The target is an AP2 domain-containing protein from Hylemonella gracilis, possibly a single domain of it: MNIHLENAFPVGKYLVSPLTRQTESGRYTAHVSIRSGRGQATHDRVLGFFPEFGTRESALQYAAVEGQRWLSQRHCNA

The starting binder is a nanobody: QVQLQESGGGLVQPGGSLRLSCAASGTTVGNLILGWYRQAPGKERELVASIAFEDYTYYAESVEGRFTISRDNVKNTLYLQMNSLKPEDTAMYYCRDFIRGSWGQGTQVTVSS

Predicted starting complex, target first:
């Protein structure tokens, strides 16, 4: 990930970063990094999702949507 | 490919208003996570506002209460309504697609007395 070309977007106090990796079969995995806090108090959580995708963009979009939904369902206050 | 084109910039007096537009092609704006960034001379681009799924919006503290981000799926266009403009808002404004990392070419906003 290039620092000045970030794909991360804010949801409340969290930074949501969709992630993908191409598998050996040419499909794309979907993961999302959800980060809050700073310094030693940062909290990172990475969610992995079951579906695989035919394009990088569809994997990233799925991960972004599911990451945002995860935050909404948890009522994350801290 | 998603292509983005900004418009609506210009010269305006302090306290004035402008509405920026970002026309998208290659997909519908309702399926995108989009944002407005700005870059003043000698500074790095900063996120001003973004709109995510279910119209979840974010605003930088410096513009909260003055700027409003929105999208129109019929016109396939992202908007930034800028009210109560200040000289500090002077910058090149860019529209961005967060998933693909695409940028528009920018539109200049200049706020001067």
């Amino acid at each position: 990930m290039n620092i000045h070309l970030e794909n991360a977007f804010p949801v409340g106090k969290y930074l949501v970063s969709p992630l993908t990796r191409q598998t050996e079969s040419g499909r794309y995995t979907a993961h999302v990094s959800i980060r809050s806090g700073r310094g030693q108090a940062t909290h990172d959580r990475v969610l992995g999702f079951f579906p695989e995708f035919g394009t990088r963009e569809s994997a990233l979009q799925y991960a972004a949507v599911e990451g945002q939904r995860w935050l909404s369902q948890r009522h994350c206050n801290a | 490919q998603v292509q983005l084109q900004e418009s609506g910039g210009g010269l305006v007096q302090p306290g004035g208003s402008l509405r920026l537009s970002c026309a998208a092609s290659g997909t519908t704006v309702g399926n995108l996570i989009l944002g407005w960034y700005r870059q003043a001379p000698g500074k790095e681009r900063e996120l001003v506002a973004s709109i995510a799924f279910e119209d979840y919006t974010y605003y930088a503290e410096s513009v909260e209460g003055r700027f409003t981000i929105s999208r129109d799926n019929v016109k396939n266009t992202l908007y930034l309504q800028m009210n109560s403009l200040k000289p500090e808002d002077t910058a090149m404004y860019y529209c961005r697609d967060f998933i693909r990392g695409s940028w528009g070419q920018g539109t200049q906003v200049t706020v001067s007395s």

The target site combines a loop and strand, from Glu6 to Gly12, with a helical face running from Arg56 to Gln68. The nanobody meets it with all three CDRs and framework Leu47. Numbering is sequential along each chain, not an antibody scheme. All structures and binding effects here come from computation rather than measurement.

## Design 1: positions 56 and 96

With Y56S and R96M, the design should come out about level with the running best, still the starting nanobody. Tyr56 rests on target Val11 and hydrogen-bonds to the Gly12 backbone, while Arg96 bonds to the target's Glu6 backbone. Ser and Met keep only glancing contacts, so those interactions appear dispensable here. Neither change is kept.

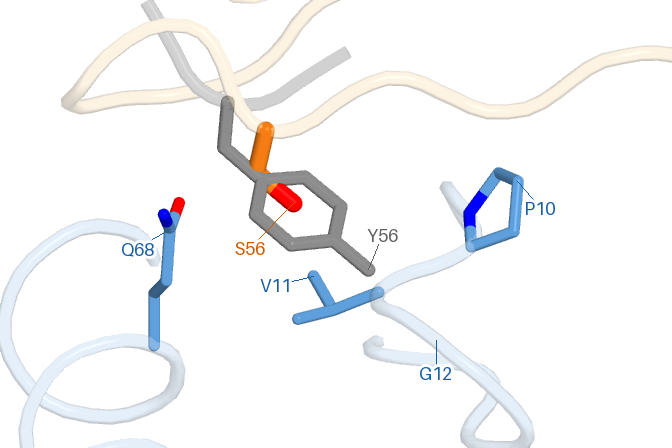
Y56S near target Val11, Gly12 and Gln68, with the old side chain gray, the new one orange and target residues blue. In every panel, a dashed line is a polar contact in that particular model; the description keeps to bonds found in a majority of the models.

## Design 2: position 33

I33P probably gives a better binder, and it is carried forward. Proline lies against target Phe9 as isoleucine does, although the backbone hydrogen bond from binder Asn31 to target Gln61 disappears. The contacts do not explain the gain; the ring may stiffen CDR1 in a useful shape.

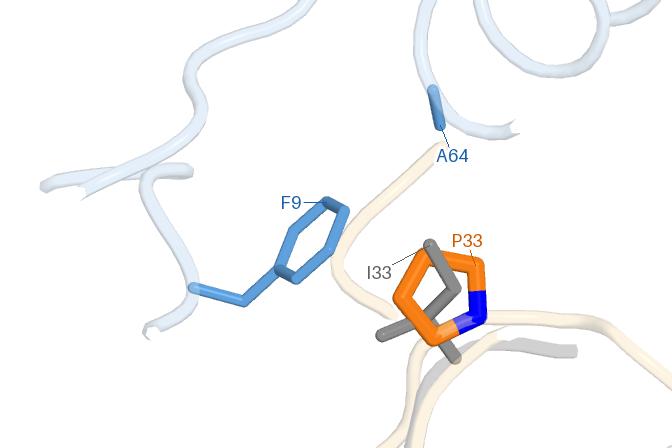
I33P with target Phe9 and Ala64.

## Design 3: positions 56, 100 and 101

With Y56K, R100G and G101V in place, the nanobody plausibly binds far worse. No reliable pose emerges. Tyr56's ring and Arg100's salt bridge to target Glu57 both go, and valine adds bulk near target Asn7, but their effects cannot be separated.

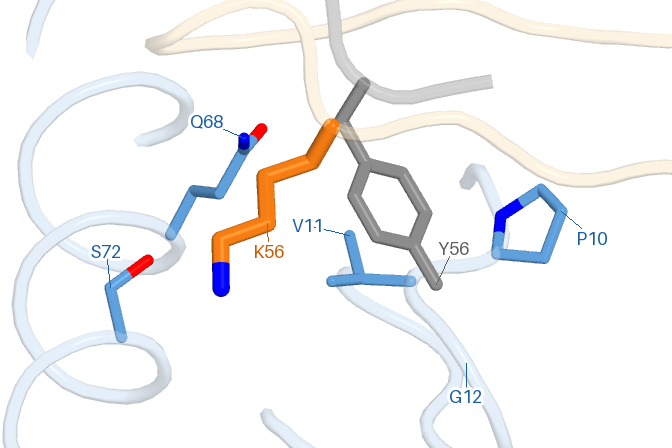
Y56K near target Pro10, Val11 and Gly12.

## Design 4: position 52

The A52G change is predicted to hurt binding badly. Alanine's methyl sits against target Phe9, whereas glycine loses that contact and only brushes target Gln68. I infer that the methyl fills a snug space, and glycine may also loosen CDR2.

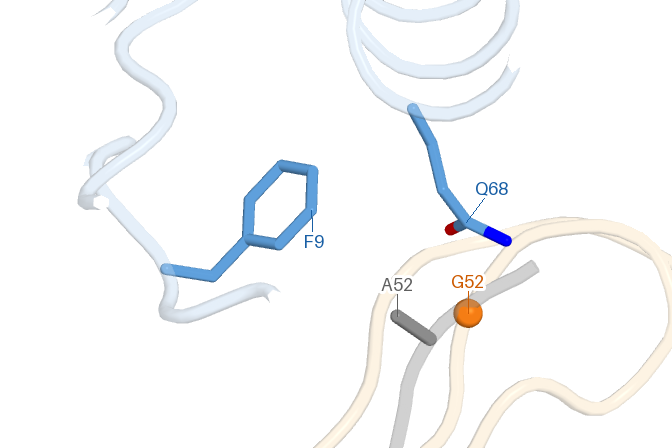
A52G with target Phe9 and Gln68.

## Design 5: positions 32, 52 and 56

After L32R, A52D and Y56F, the modelled affinity is far lower. The pose shifts: Arg32 trades leucine's contact with target Gln61 for a salt bridge to Glu57, Asp52 leaves target Phe9 to bond with Gln68, and Phe56 finds no lasting partner. The new polar contacts apparently cannot replace the original fit.

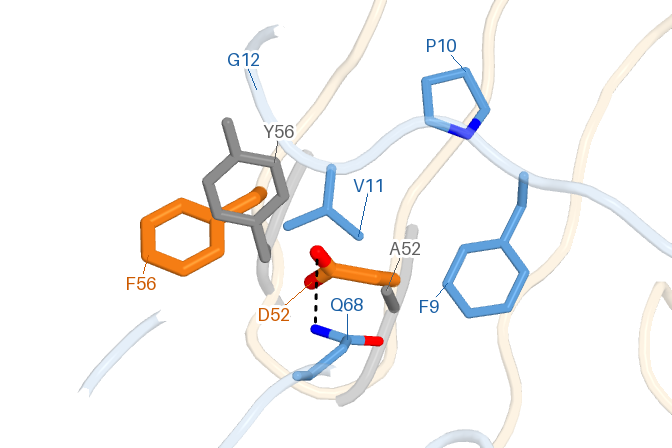
A52D and Y56F with target Phe9, Val11 and Gln68.

## Design 6: position 100

R100Y should fall behind the running best. Tyrosine still leans on target Glu57 but cannot form arginine's salt bridge. A bulky neutral ring seems a poor exchange beside that carboxylate.

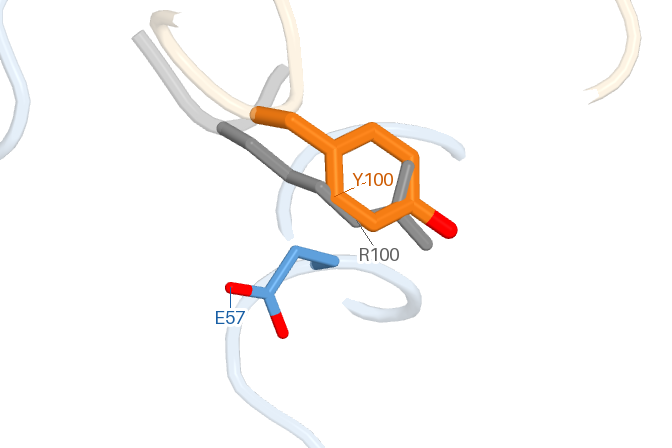
R100Y beside target Glu57.

## Design 7: positions 33, 53 and 56

P33I, F53L and Y56G probably make a much worse binder, and its placement is uncertain. Besides undoing the proline, they remove the Tyr56 ring and shrink Phe53, which covers target Val65, Gln68 and Arg69. Any of these could contribute.

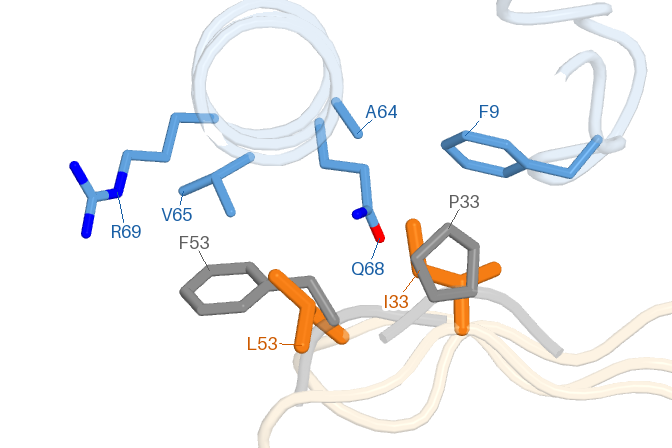
F53L and P33I with target Phe9, Val65, Gln68 and Arg69.

## Design 8: positions 56 and 98

Carrying Y56N and F98V, the nanobody plausibly binds much more weakly. It has no dependable pose. Phe98 normally lies over target Ala8 and Phe9, and valine has less reach. Since design 1 tolerates a small polar residue at 56, I suspect position 98, though it is not isolated.

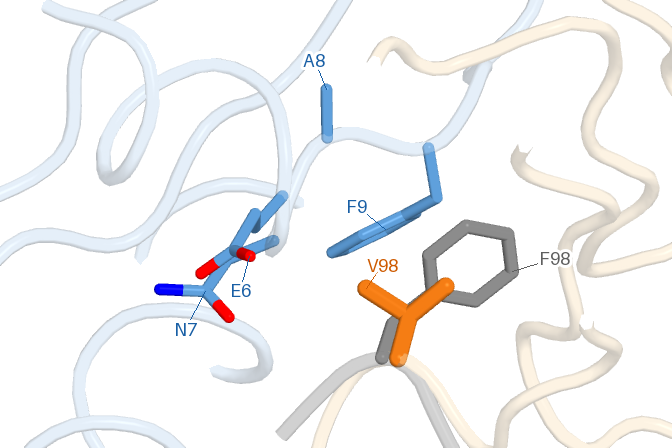
F98V with target Asn7, Ala8 and Phe9.

## Design 9: positions 96 and 100

Together, R96H and R100S are predicted to help binding, and both are carried forward. His96 keeps the hydrogen bond to the target's Glu6 backbone, Ser100 lets go of target Glu57, and binder Pro33 gains contact with target Ala64. The salt bridge is therefore expendable in this combination, though either change might supply the gain.

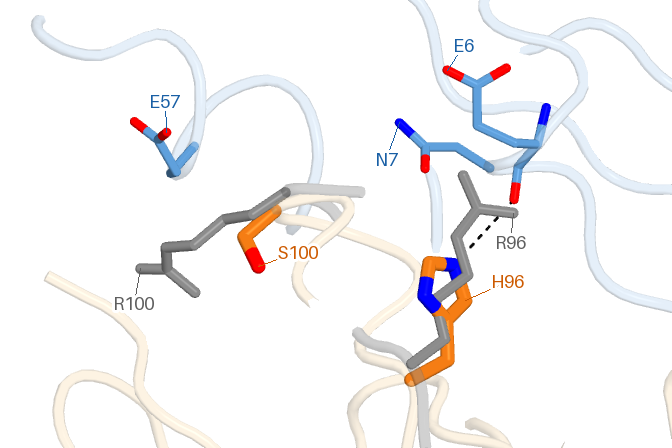
R96H and R100S with target Glu6, Asn7 and Glu57.

## Design 10: positions 53, 58 and 96

After F53L, Y58K and H96R, the expected affinity is much lower. Leu53 keeps target Val65 and Gln68 but loses Arg69. Lys58 stays on target Pro10 and adds a hydrogen bond to the Gly12 backbone, while Arg96 still bonds to target Glu6. Binder Pro33 leaves target Ala64, but these modest differences hardly explain so large a drop.

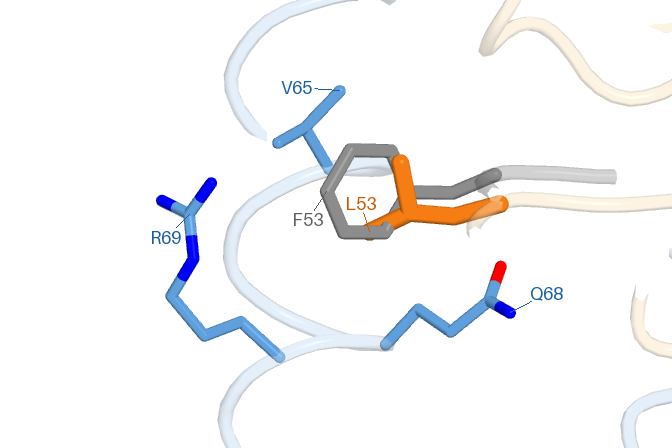
F53L with target Val65, Gln68 and Arg69.

## Design 11: positions 98 and 99

F98I with I99H should land far behind the running best. No convincing complex is modelled. Phe98 covers target Asn7 through Phe9, and Ile99 sits against target Leu60 and Gln61. Removing the aromatic ring while making its neighbour polar probably spoils this hydrophobic patch.

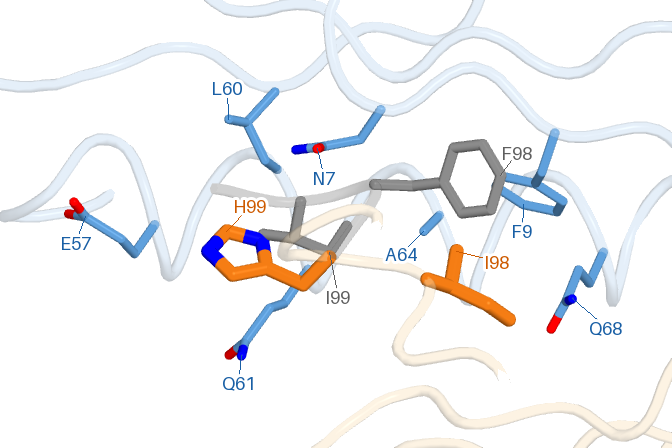
F98I and I99H with target Asn7, Phe9, Leu60 and Gln61.

## Design 12: position 52

A52E is probably a far worse binder, with no trustworthy pose. Glutamate brings a long, charged side chain to where a methyl meets target Phe9. Taken with the glycine and aspartate variants, this suggests a space suited to something small and nonpolar.

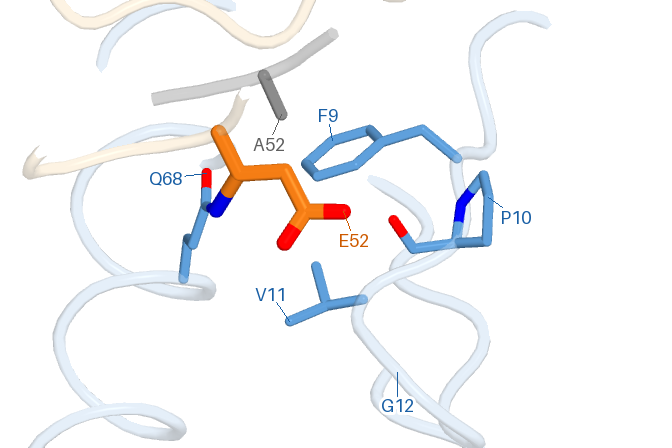
A52E near target Phe9, Val11 and Gln68.

## Design 13: positions 50 and 101

With S50G and G101N, the nanobody plausibly binds far less well. Its pose is unresolved. Ser50 only grazes target Pro10, and Gly101 target Asn7, so lost contacts explain little. Moving glycines in and out may disturb the binder's own backbone.

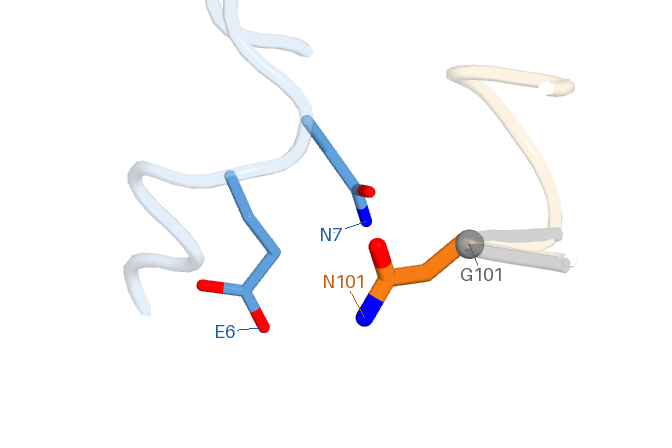
G101N, laid onto the earlier design's pose, near target Glu6 and Asn7.

## Design 14: position 31

The N31G change is computed to hurt binding. Asn31 has only a faint contact with target Val65, and glycine has no steady one. Elsewhere, binder Pro33 loses target Ala64 and Phe53 loses Arg69, while Ile99 gains target Asn7 and Glu57. The cost may be indirect, through a more flexible CDR1.

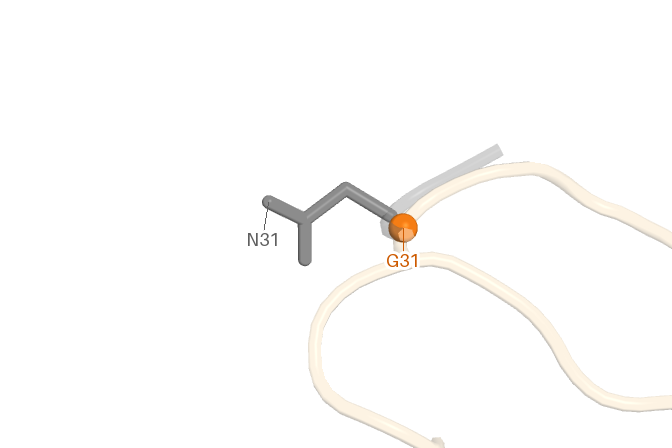
N31G, with no target residue close enough to draw.

## Design 15: positions 32, 54 and 58

After L32P, E54D and Y58H, the predicted affinity is higher, and all three are carried forward. Pro32 largely gives up leucine's contact with target Gln61, position 54 stays free of the target, and His58 takes over tyrosine's place on target Pro10. Nearby, binder Val29 settles against target Glu57 and Gln61, and the Gly30 backbone bonds to Gln61, although the contacts with target Ala64 from Pro33 and Arg69 from Phe53 go. Proline may reshape CDR1, but no variant isolates it.

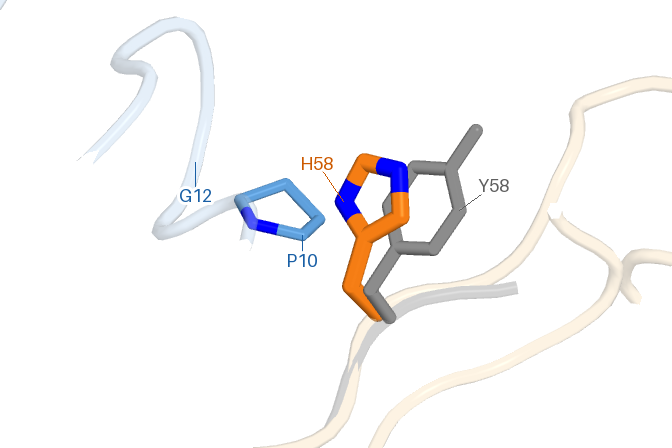
Y58H with target Pro10 and Gly12.

## Design 16: positions 53 and 56

F53L with Y56G should come out far below the running best. Leu53 retains target Ala64, Val65 and Gln68 but loses Gln61, and Gly56 abandons target Val11 and Gly12. New contacts from binder Ser50 to target Pro10 and Asp54 to target Gln68 apparently do not compensate.

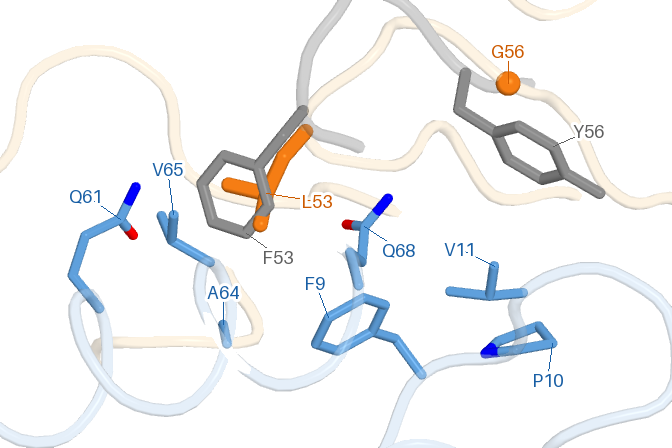
F53L and Y56G with target Val11, Gln61, Val65 and Gln68.

## Design 17: position 96

H96R alone probably makes a much weaker binder. Arginine keeps histidine's contacts with target Glu6 and adds a hydrogen bond to Asn7. However, binder Phe98 and Ile99 lose their backbone bonds to that same Asn7, and binder Gly30 loses its bond to target Gln61. The longer side chain seems to disturb how the loops sit, which may also bear on designs 9 and 10.

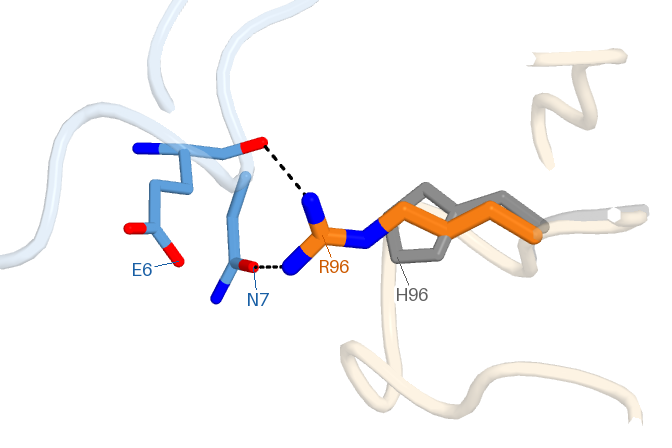
H96R with target Glu6 and Asn7.

## Design 18: positions 30 and 99

With G30T and I99M, the nanobody plausibly binds much worse. It cannot be placed reliably. Gly30 and Ile99 make backbone hydrogen bonds to target Gln61 and Asn7 respectively, and Ile99 also fits against target Glu57, Leu60 and Gln61. Branched threonine or flexible methionine could upset that geometry.

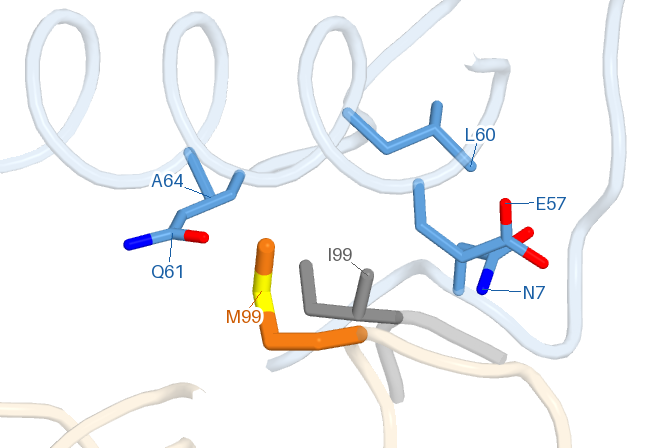
I99M with target Asn7, Glu57, Leu60 and Gln61.

## What the target wants

The best overall is design 15, carrying L32P, I33P, E54D, Y58H, R96H and R100S, and predicted to bind far better than the start: QVQLQESGGGLVQPGGSLRLSCAASGTTVGNPPLGWYRQAPGKERELVASIAFDDYTHYAESVEGRFTISRDNVKNTLYLQMNSLKPEDTAMYYCHDFISGSWGQGTQVTVSS

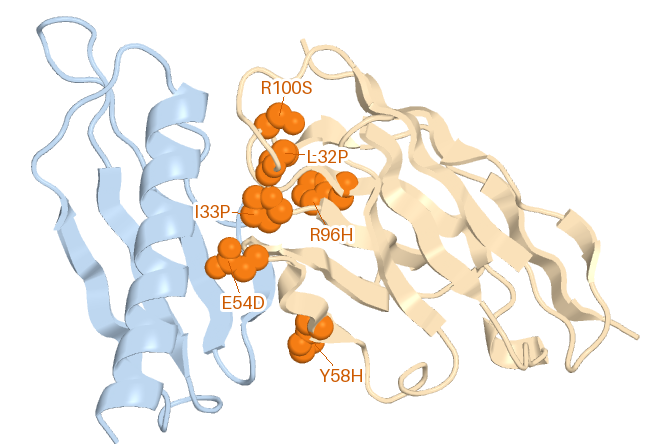
The final complex, target pale blue and binder pale orange, with side chains that differ from the start as orange spheres.

The predictions favor a close, nonpolar fit around target Phe9, supplied by binder Pro33, Ala52 and Phe98. On the helix they favor an aromatic at binder position 53, a branched hydrophobe at 99, and Val29 and Gly30 close to target Gln61. Binder Leu47 and His58 cover target Pro10. Compact His96 suits the target's Glu6 loop, apparently leaving the CDR3 backbone free to bond with Asn7. Single changes support the choices at 33, 52 and 96; the other interface preferences rest on grouped changes or contacts alone.

The predictions disfavor glycine or an acid at binder position 52, glycine at 31, tyrosine at 100 and a return to arginine at 96. Every design replacing Phe53, Phe98, Ile99 or Gly101 also fares badly, always alongside other changes. Tyr56 is worth keeping on target Val11, though serine is tolerated in one pairing. Extra salt bridges and side-chain hydrogen bonds seem to matter less than keeping the loops well seated.